# Side-chain replacements in a minibinder against an ArsR-type helix-turn-helix protein

The binder covers a surface made of helices, neighbouring strands and loops on an HTH arsR-type domain-containing protein from Actinomycetes. The target sequence may represent a single domain of that protein.

Target sequence: MDAYKEVDGAEPSPEYVSLAAEVLGLLSDPTRIRIVLALRQADELPVNALAEIVGKKPSGVSQHLARLRMARMVTTRHEGTSVLYRLTDEHAVTLVIEAIKQAEHAIANGQIPPHHHAPQQQ

Starting binder, 82 residues: RREELLDLLERAAGASSPVYERMIEIALEIKEDASPAEADVLEDLMTILSGYAAQPEQDVDVEEVAEILADPRARWEAVLAQ

Structure prediction before any mutation:
Amino acid sequence: MDAYKEVDGAEPSPEYVSLAAEVLGLLSDPTRIRIVLALRQADELPVNALAEIVGKKPSGVSQHLARLRMARMVTTRHEGTSVLYRLTDEHAVTLVIEAIKQAEHAIANGQIPPHHHAPQQQ
Amino acid sequence: RREELLDLLERAAGASSPVYERMIEIALEIKEDASPAEADVLEDLMTILSGYAAQPEQDVDVEEVAEILADPRARWEAVLAQ
Repeated sequence: MDAYKEVDGAEPSPEYVSLAAEVLGLLSDPTRIRIVLALRQADELPVNALAEIVGKKPSGVSQHLARLRMARMVTTRHEGTSVLYRLTDEHAVTLVIEAIKQAEHAIANGQIPPHHHAPQQQ
Repeated sequence: RREELLDLLERAAGASSPVYERMIEIALEIKEDASPAEADVLEDLMTILSGYAAQPEQDVDVEEVAEILADPRARWEAVLAQ
């Protein structure tokens, strides 16, 4: 079933809003963020190389990779019994980079403007 | 081969790296003529098993293996039943 991938001013269906929340939830883990960045930089990596880069056991990294694969954020290629991982497309990296930029801006500015109460302005 | 993989999954806790690698080999053989539903489960299994195959045997946590493989094993069993 094709999913509409572009919002052109109309509100997306509730199904796509829920799916977007799941995507963002998957990227809310620091180890998964580091996996995405490592795959962007190196293009394709096996689990033991990823484990070294992120400082985790291969079994823990493979569990993260399984979640990313289920969400279609990574794809696999096989060389014998070795599994090699790469990013499906640019979307995961784009989301991660924007999150990092947001965090950098928040730290650099330090504060919510003092003439407003807390940022819970809906 | 499908039933052989299920039997191995039931004994995967406490298995060694060569057993995890054999399970991946079997999964790859099945995938050559697998349905899309089977292929999806097989890729998930191979992803998880490759992590355990890649670490020293003494570092493998038997209870963790049992817990992590429970869902993929149940999914494999369910796919075989259809």

Binder helix 3 runs across this surface, from target R69 and R72 at one end to P58 and S59 at the other. Helix 2 rests against target H78 and T81, and helix 4 meets target Q63.

Nothing here is measured: all structures and effects come from a model that predicts structure. Each step makes one replacement in the binder and is compared with the baseline, the best design so far.

## Step 1: E43L

E43L, in helix 3, has a strongly negative predicted effect. The glutamate lies against target R69 and hydrogen-bonds to T76 and H78. Leucine's side chain can form neither bond, which may explain why the variant has no reliable placement on the target.

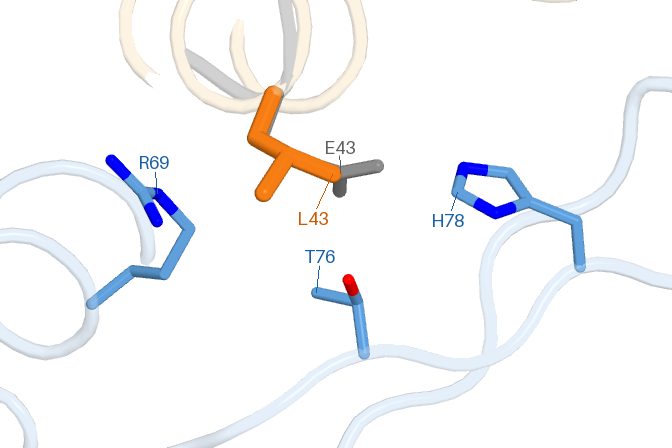
E43L beside target R69, T76 and H78, with the old side chain gray, the new one orange and target residues blue. Dashes in these pictures mark polar contacts in a single prediction; the text follows the consensus of the predictions, so the two can differ.

## Step 2: G51Q

The predicted effect of G51Q, further along helix 3, is strongly negative. The glycine grazes target V47, P58, S59 and S62, whereas the glutamine variant cannot be docked with confidence. Because glycine has no side chain, its faint contacts may signal a close approach with no room to spare.

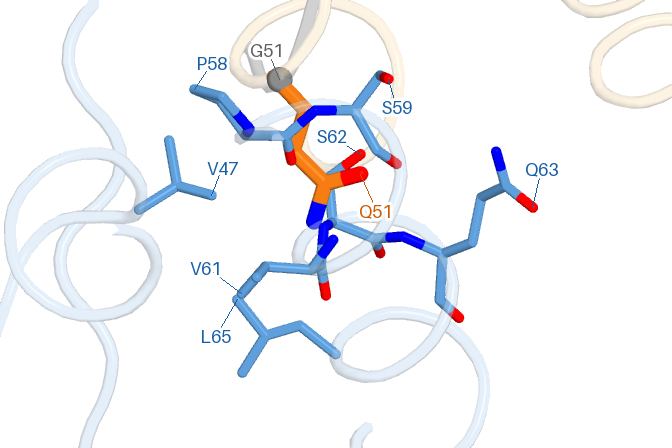
G51Q laid onto the earlier design's pose, near target V47, P58, S59 and S62.

## Step 3: E21R

For E21R, in helix 2, the predicted effect is neutral. Both side chains only brush target T81, so the position seems too peripheral for even a charge reversal to matter. The baseline keeps E21.

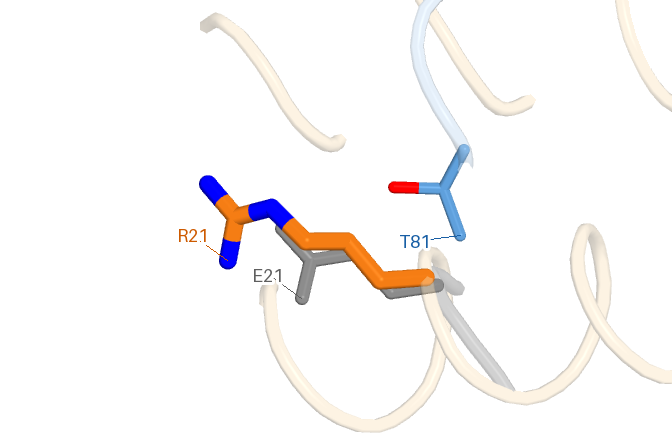
E21R near target T81.

## Step 4: Q55D

Q55D, in the loop after helix 3, has a negative predicted effect. Glutamine rests on target P58 and hydrogen-bonds to both the backbone and the side chain of S59. Aspartate keeps the P58 contact but loses those bonds, plausibly because it is shorter and lacks an amide donor.

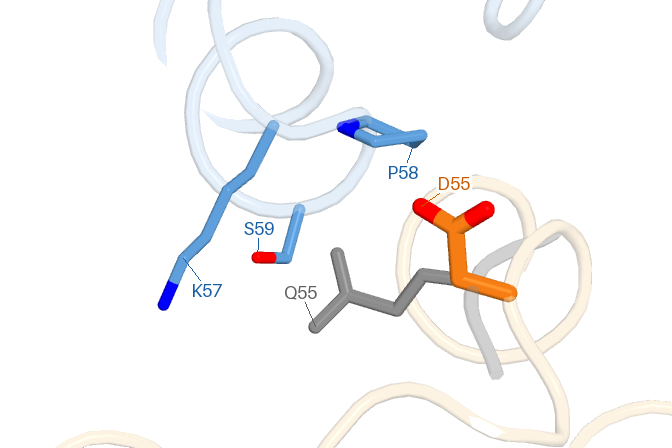
Q55D with target K57, P58 and S59.

## Step 5: D44N

With D44N, in helix 3, the predicted effect is positive, and N44 enters the baseline. Old and new residues alike make only light contact with target A66, R69 and M70, so the contacts do not explain the gain. One possibility is that the neutral amide eases repulsion from binder D40 and E43.

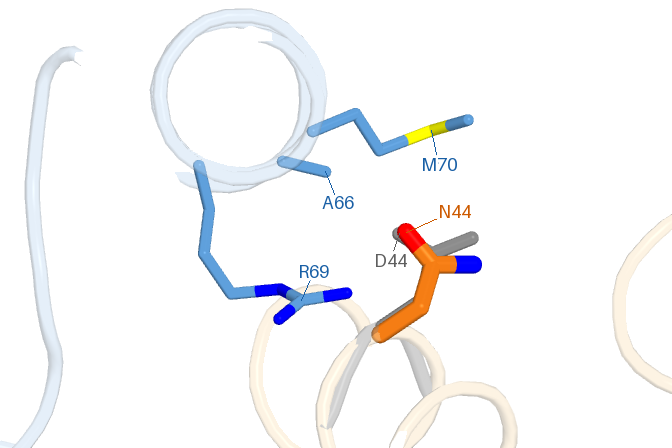
D44N facing target A66, R69 and M70.

## Step 6: E43L

Repeated on the baseline containing N44, E43L has a strongly negative predicted effect. Here glutamate fits against target R69, T76 and H78, with hydrogen bonds to the latter two, and leucine again leaves the binding mode uncertain. Changing its neighbour has apparently not made these polar contacts dispensable.

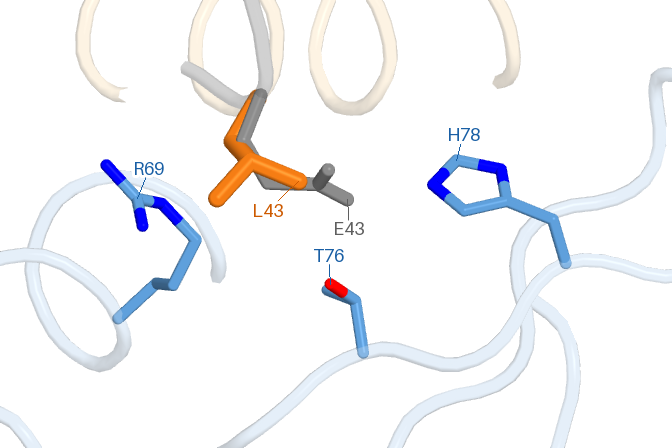
E43L superimposed on the earlier design's pose, with target R69, T76 and H78.

## Step 7: L28K

The predicted effect of L28K, in helix 2, is negative. Leucine's packing against target H78 gives way to a hydrogen bond from lysine to the backbone of target G80, and binder S50 loses its packing against target V83. A bond from a flexible, well-solvated side chain probably does not repay those losses.

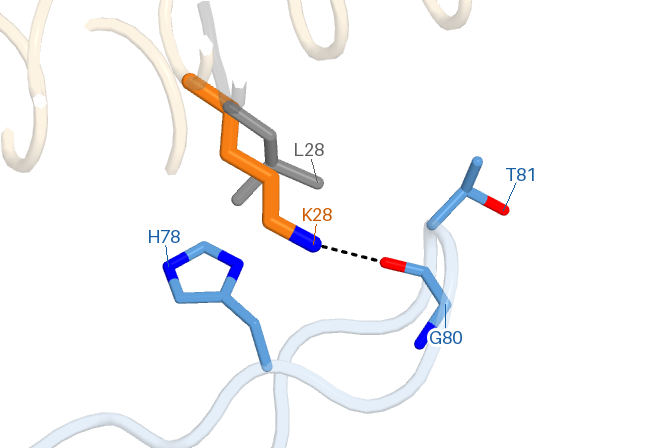
L28K beside target H78, G80 and T81.

## Step 8: T47Y

T47Y, in the middle of helix 3, produces a large negative predicted effect. Threonine nestles among target L65, A66 and Y85, but with tyrosine no dependable complex emerges. The aromatic ring is probably too large for this space.

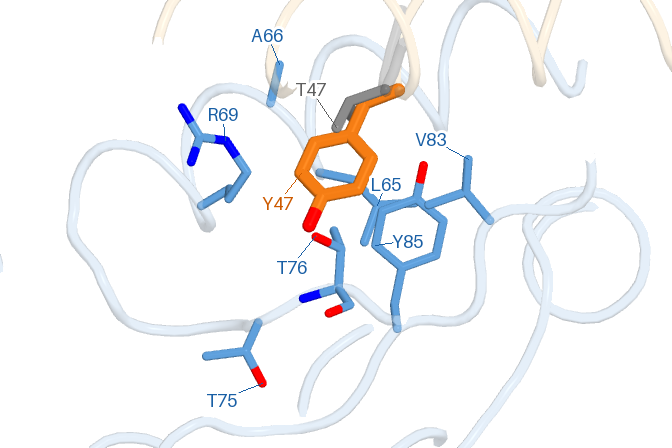
T47Y laid onto the earlier design's pose, near target L65, A66 and Y85.

## Step 9: L28F

For L28F, the predicted effect is strongly negative. Phenylalanine lies against target H78 as leucine does, yet binder S50 loses both its packing with target V83 and its hydrogen bond to Y85. The rigid ring may shift the binder enough to disturb contacts on another helix.

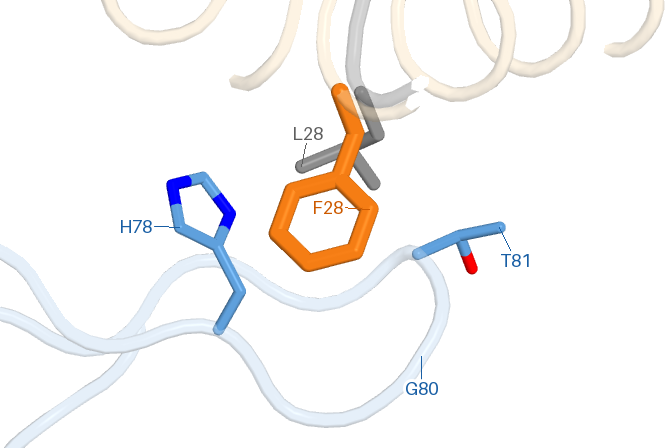
L28F with target H78, G80 and T81.

## Step 10: T47V

T47V has a positive predicted effect and joins N44 in the baseline. Valine keeps threonine's contacts with target L65, A66 and Y85. It has nearly the same shape, with a methyl in place of the hydroxyl, so it probably suits this largely nonpolar patch without the crowding expected of tyrosine.

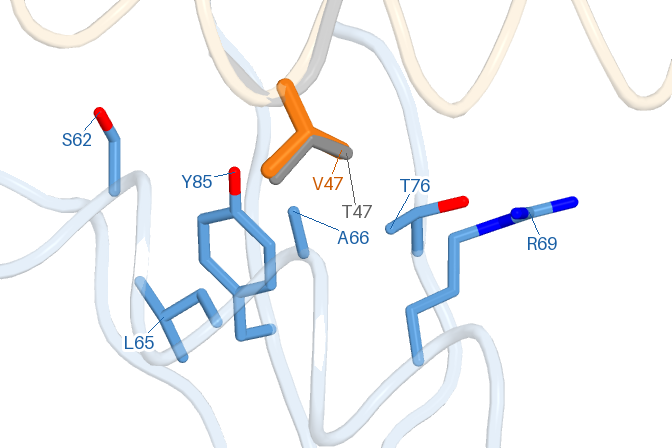
T47V among target residues including L65, A66 and Y85.

## Step 11: R75W

The predicted effect of R75W, in helix 4, is strongly negative. In this baseline the arginine only skims target M70, yet the tryptophan variant has no trustworthy bound position. So faint a contact cannot explain the result, although a bulky aromatic group may be ill suited to this edge of the interface.

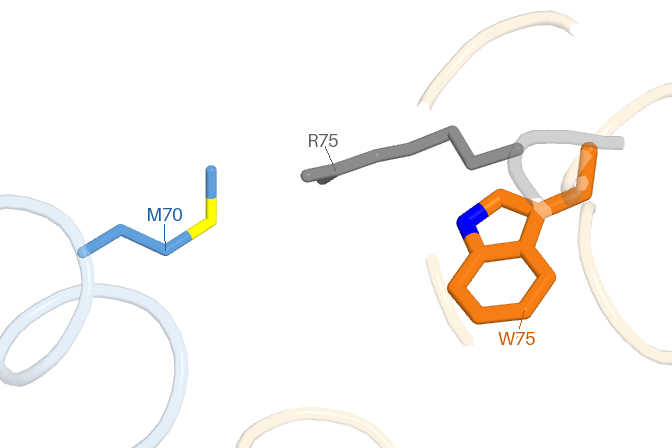
R75W overlaid on the earlier design's pose, near target M70.

## Step 12: I68V

With I68V, in helix 4, the predicted effect is positive, and the baseline now carries D44N/T47V/I68V. Both residues sit against target Q63, while elsewhere binder D40 regains a salt bridge to target R72 seen in the starting design. Removing one carbon may let the binder settle more favorably.

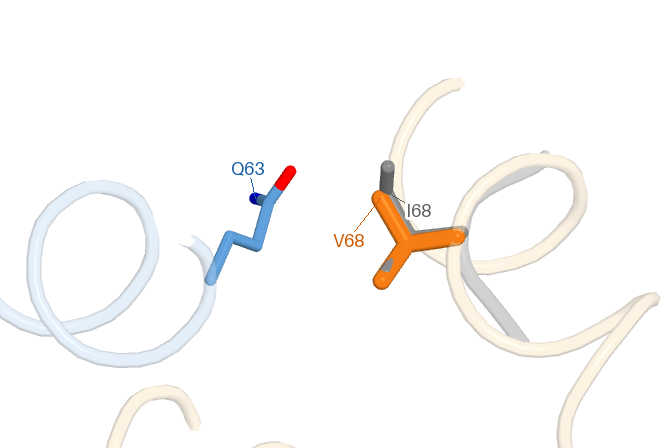
I68V beside target Q63.

## Step 13: Y52T

Y52T, near the end of helix 3, has a large negative predicted effect. Tyrosine leans on target S59, and with threonine the binder's placement becomes uncertain. A short, branched side chain probably cannot cover the same surface, and it may also support the helix less well.

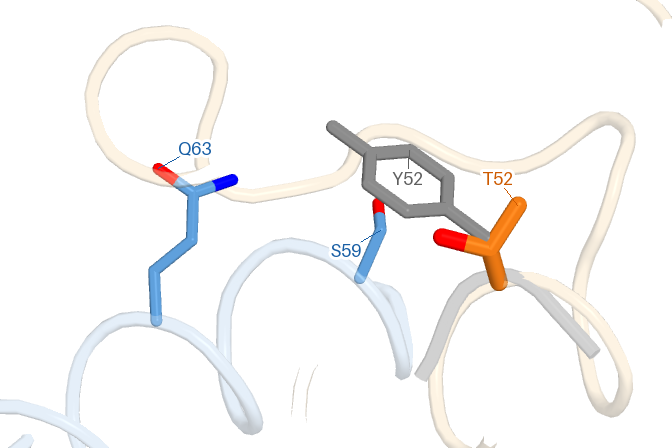
Y52T laid onto the earlier design's pose, with target S59 and Q63.

## Step 14: D61E

The predicted effect of D61E, in a binder loop, is negligible, and D61 stays. Neither acid makes a lasting contact with the target. The hydrogen bond from binder E64 to target Q63 disappears, which suggests that it contributes little.

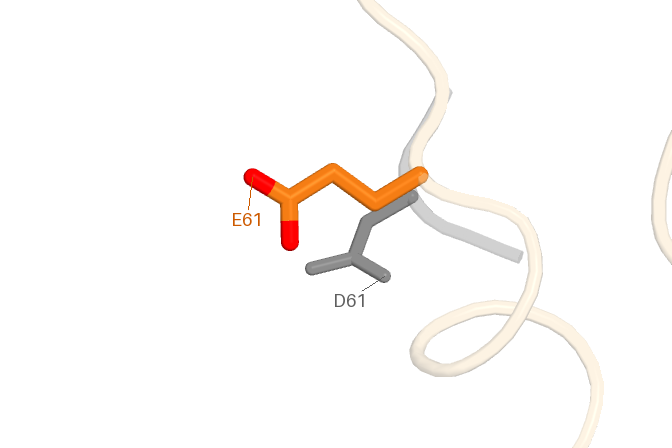
D61E, with no target residue close enough to draw.

## Step 15: S50I

For S50I, in helix 3, the predicted effect is strongly negative. Serine here lightly touches target V47, V83 and Y85, while isoleucine presses against V83. Binder E43 gains packing with target T76, and binder V47 and G51 gain backbone hydrogen bonds to target S62.

However, binder I24 and E25 lose their packing against target T81, as does L28 against target H78. The larger side chain seems to lever helix 2 away, at a cost that the new contacts do not offset.

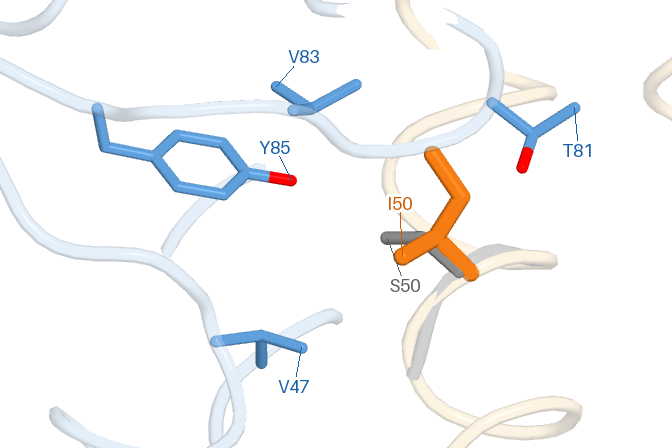
S50I with target V47, T81, V83 and Y85.

## Step 16: R75K

R75K is neutral in its predicted effect, so the baseline retains arginine. The glancing contact with target M70 goes, and lysine finds no consistent partner. Taken with R75W, this suggests that a flexible, charged side chain matters more here than touching M70.

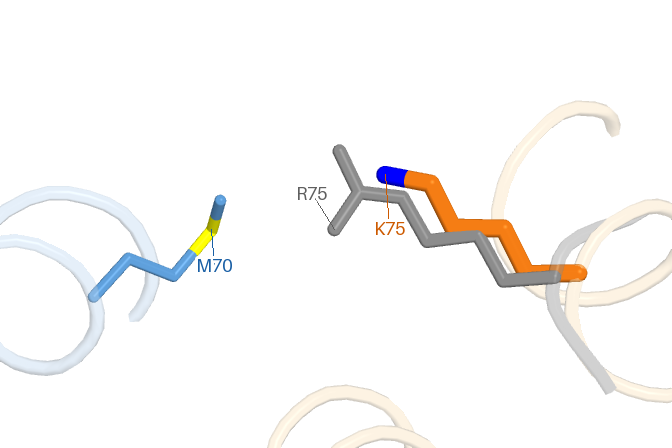
R75K near target M70.

## Step 17: G51V

G51V gives a strongly negative predicted effect. Glycine lies close to target V47, P58, S59 and S62, and with valine the model finds no convincing arrangement. Like glutamine, this smaller, nonpolar residue appears to obstruct the approach of helix 3.

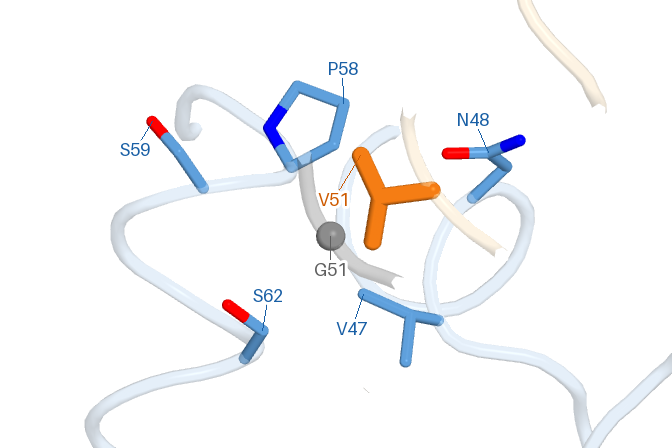
G51V superimposed on the earlier design's pose, with target V47, N48, P58, S59 and S62.

## Step 18: G51F

The predicted effect of G51F is strongly negative. With a ring where glycine skirts target V47, P58, S59 and S62, the complex is no longer reliably modelled. Polar, branched and aromatic replacements all fare alike, pointing to lack of space as the common cause.

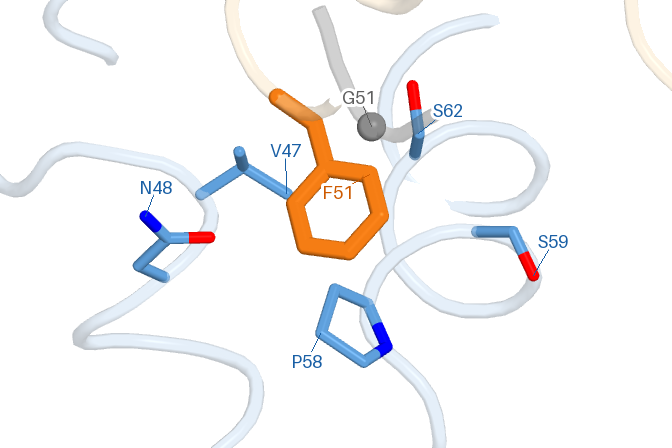
G51F overlaid on the earlier design's pose, with target V47, N48, P58, S59 and S62.

## Step 19: L28Y

L28Y has a large negative predicted effect. Tyrosine preserves leucine's contact with target H78, but binder N44 loses the packing it has by now acquired against target M70. As with phenylalanine, a ring here seems to unsettle the fit elsewhere.

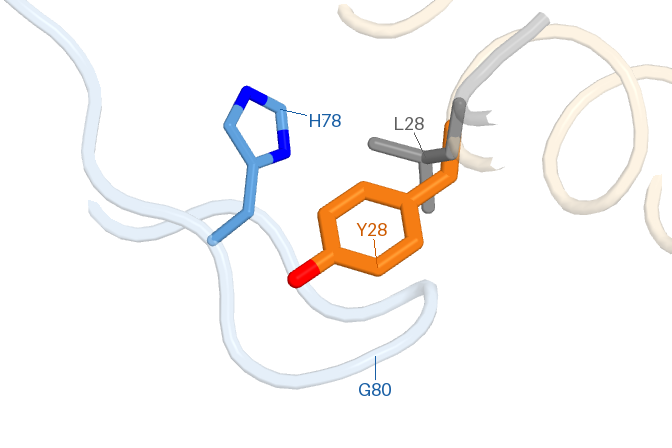
L28Y beside target H78 and G80.

## The resulting design: D44N/T47V/I68V

The best design carries D44N/T47V/I68V. Each replacement is conservative, yet their combined predicted effect relative to the start is strongly positive, and the interface is modelled with confidence.

Final binder: RREELLDLLERAAGASSPVYERMIEIALEIKEDASPAEADVLENLMVILSGYAAQPEQDVDVEEVAEVLADPRARWEAVLAQ

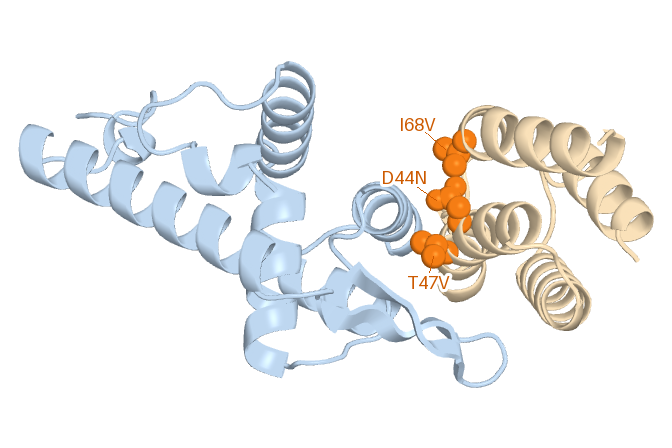
The final complex, with the target pale blue, the binder pale orange and side chains that differ from the start as orange spheres.

## What this target wants from a binder

The predictions favor a closely fitted helix 3. It carries glutamate at binder position 43 to hydrogen-bond with target T76 and H78, a compact nonpolar valine at 47 against target L65, A66 and Y85, glycine at 51, and tyrosine at 52 over target S59. Neutral asparagine is preferred to aspartate at 44. Polar contacts flank this core: binder Q55 bonds to target S59, and binder D40, whose role is untested, forms salt bridges with target R69 and R72.

On the other binder helices, the predictions favor leucine at 28 against target H78 and valine at 68 against target Q63. They tolerate either charge at 21, either acid at 61, and arginine or lysine at 75.

They disfavor added bulk at binder positions 50 and 51, aromatic rings at 28, 47 and 75, lysine at 28, a short threonine at 52, and loss of the hydrogen bonds from 43 and 55. On this surface, they reward small adjustments that leave the existing contacts in place.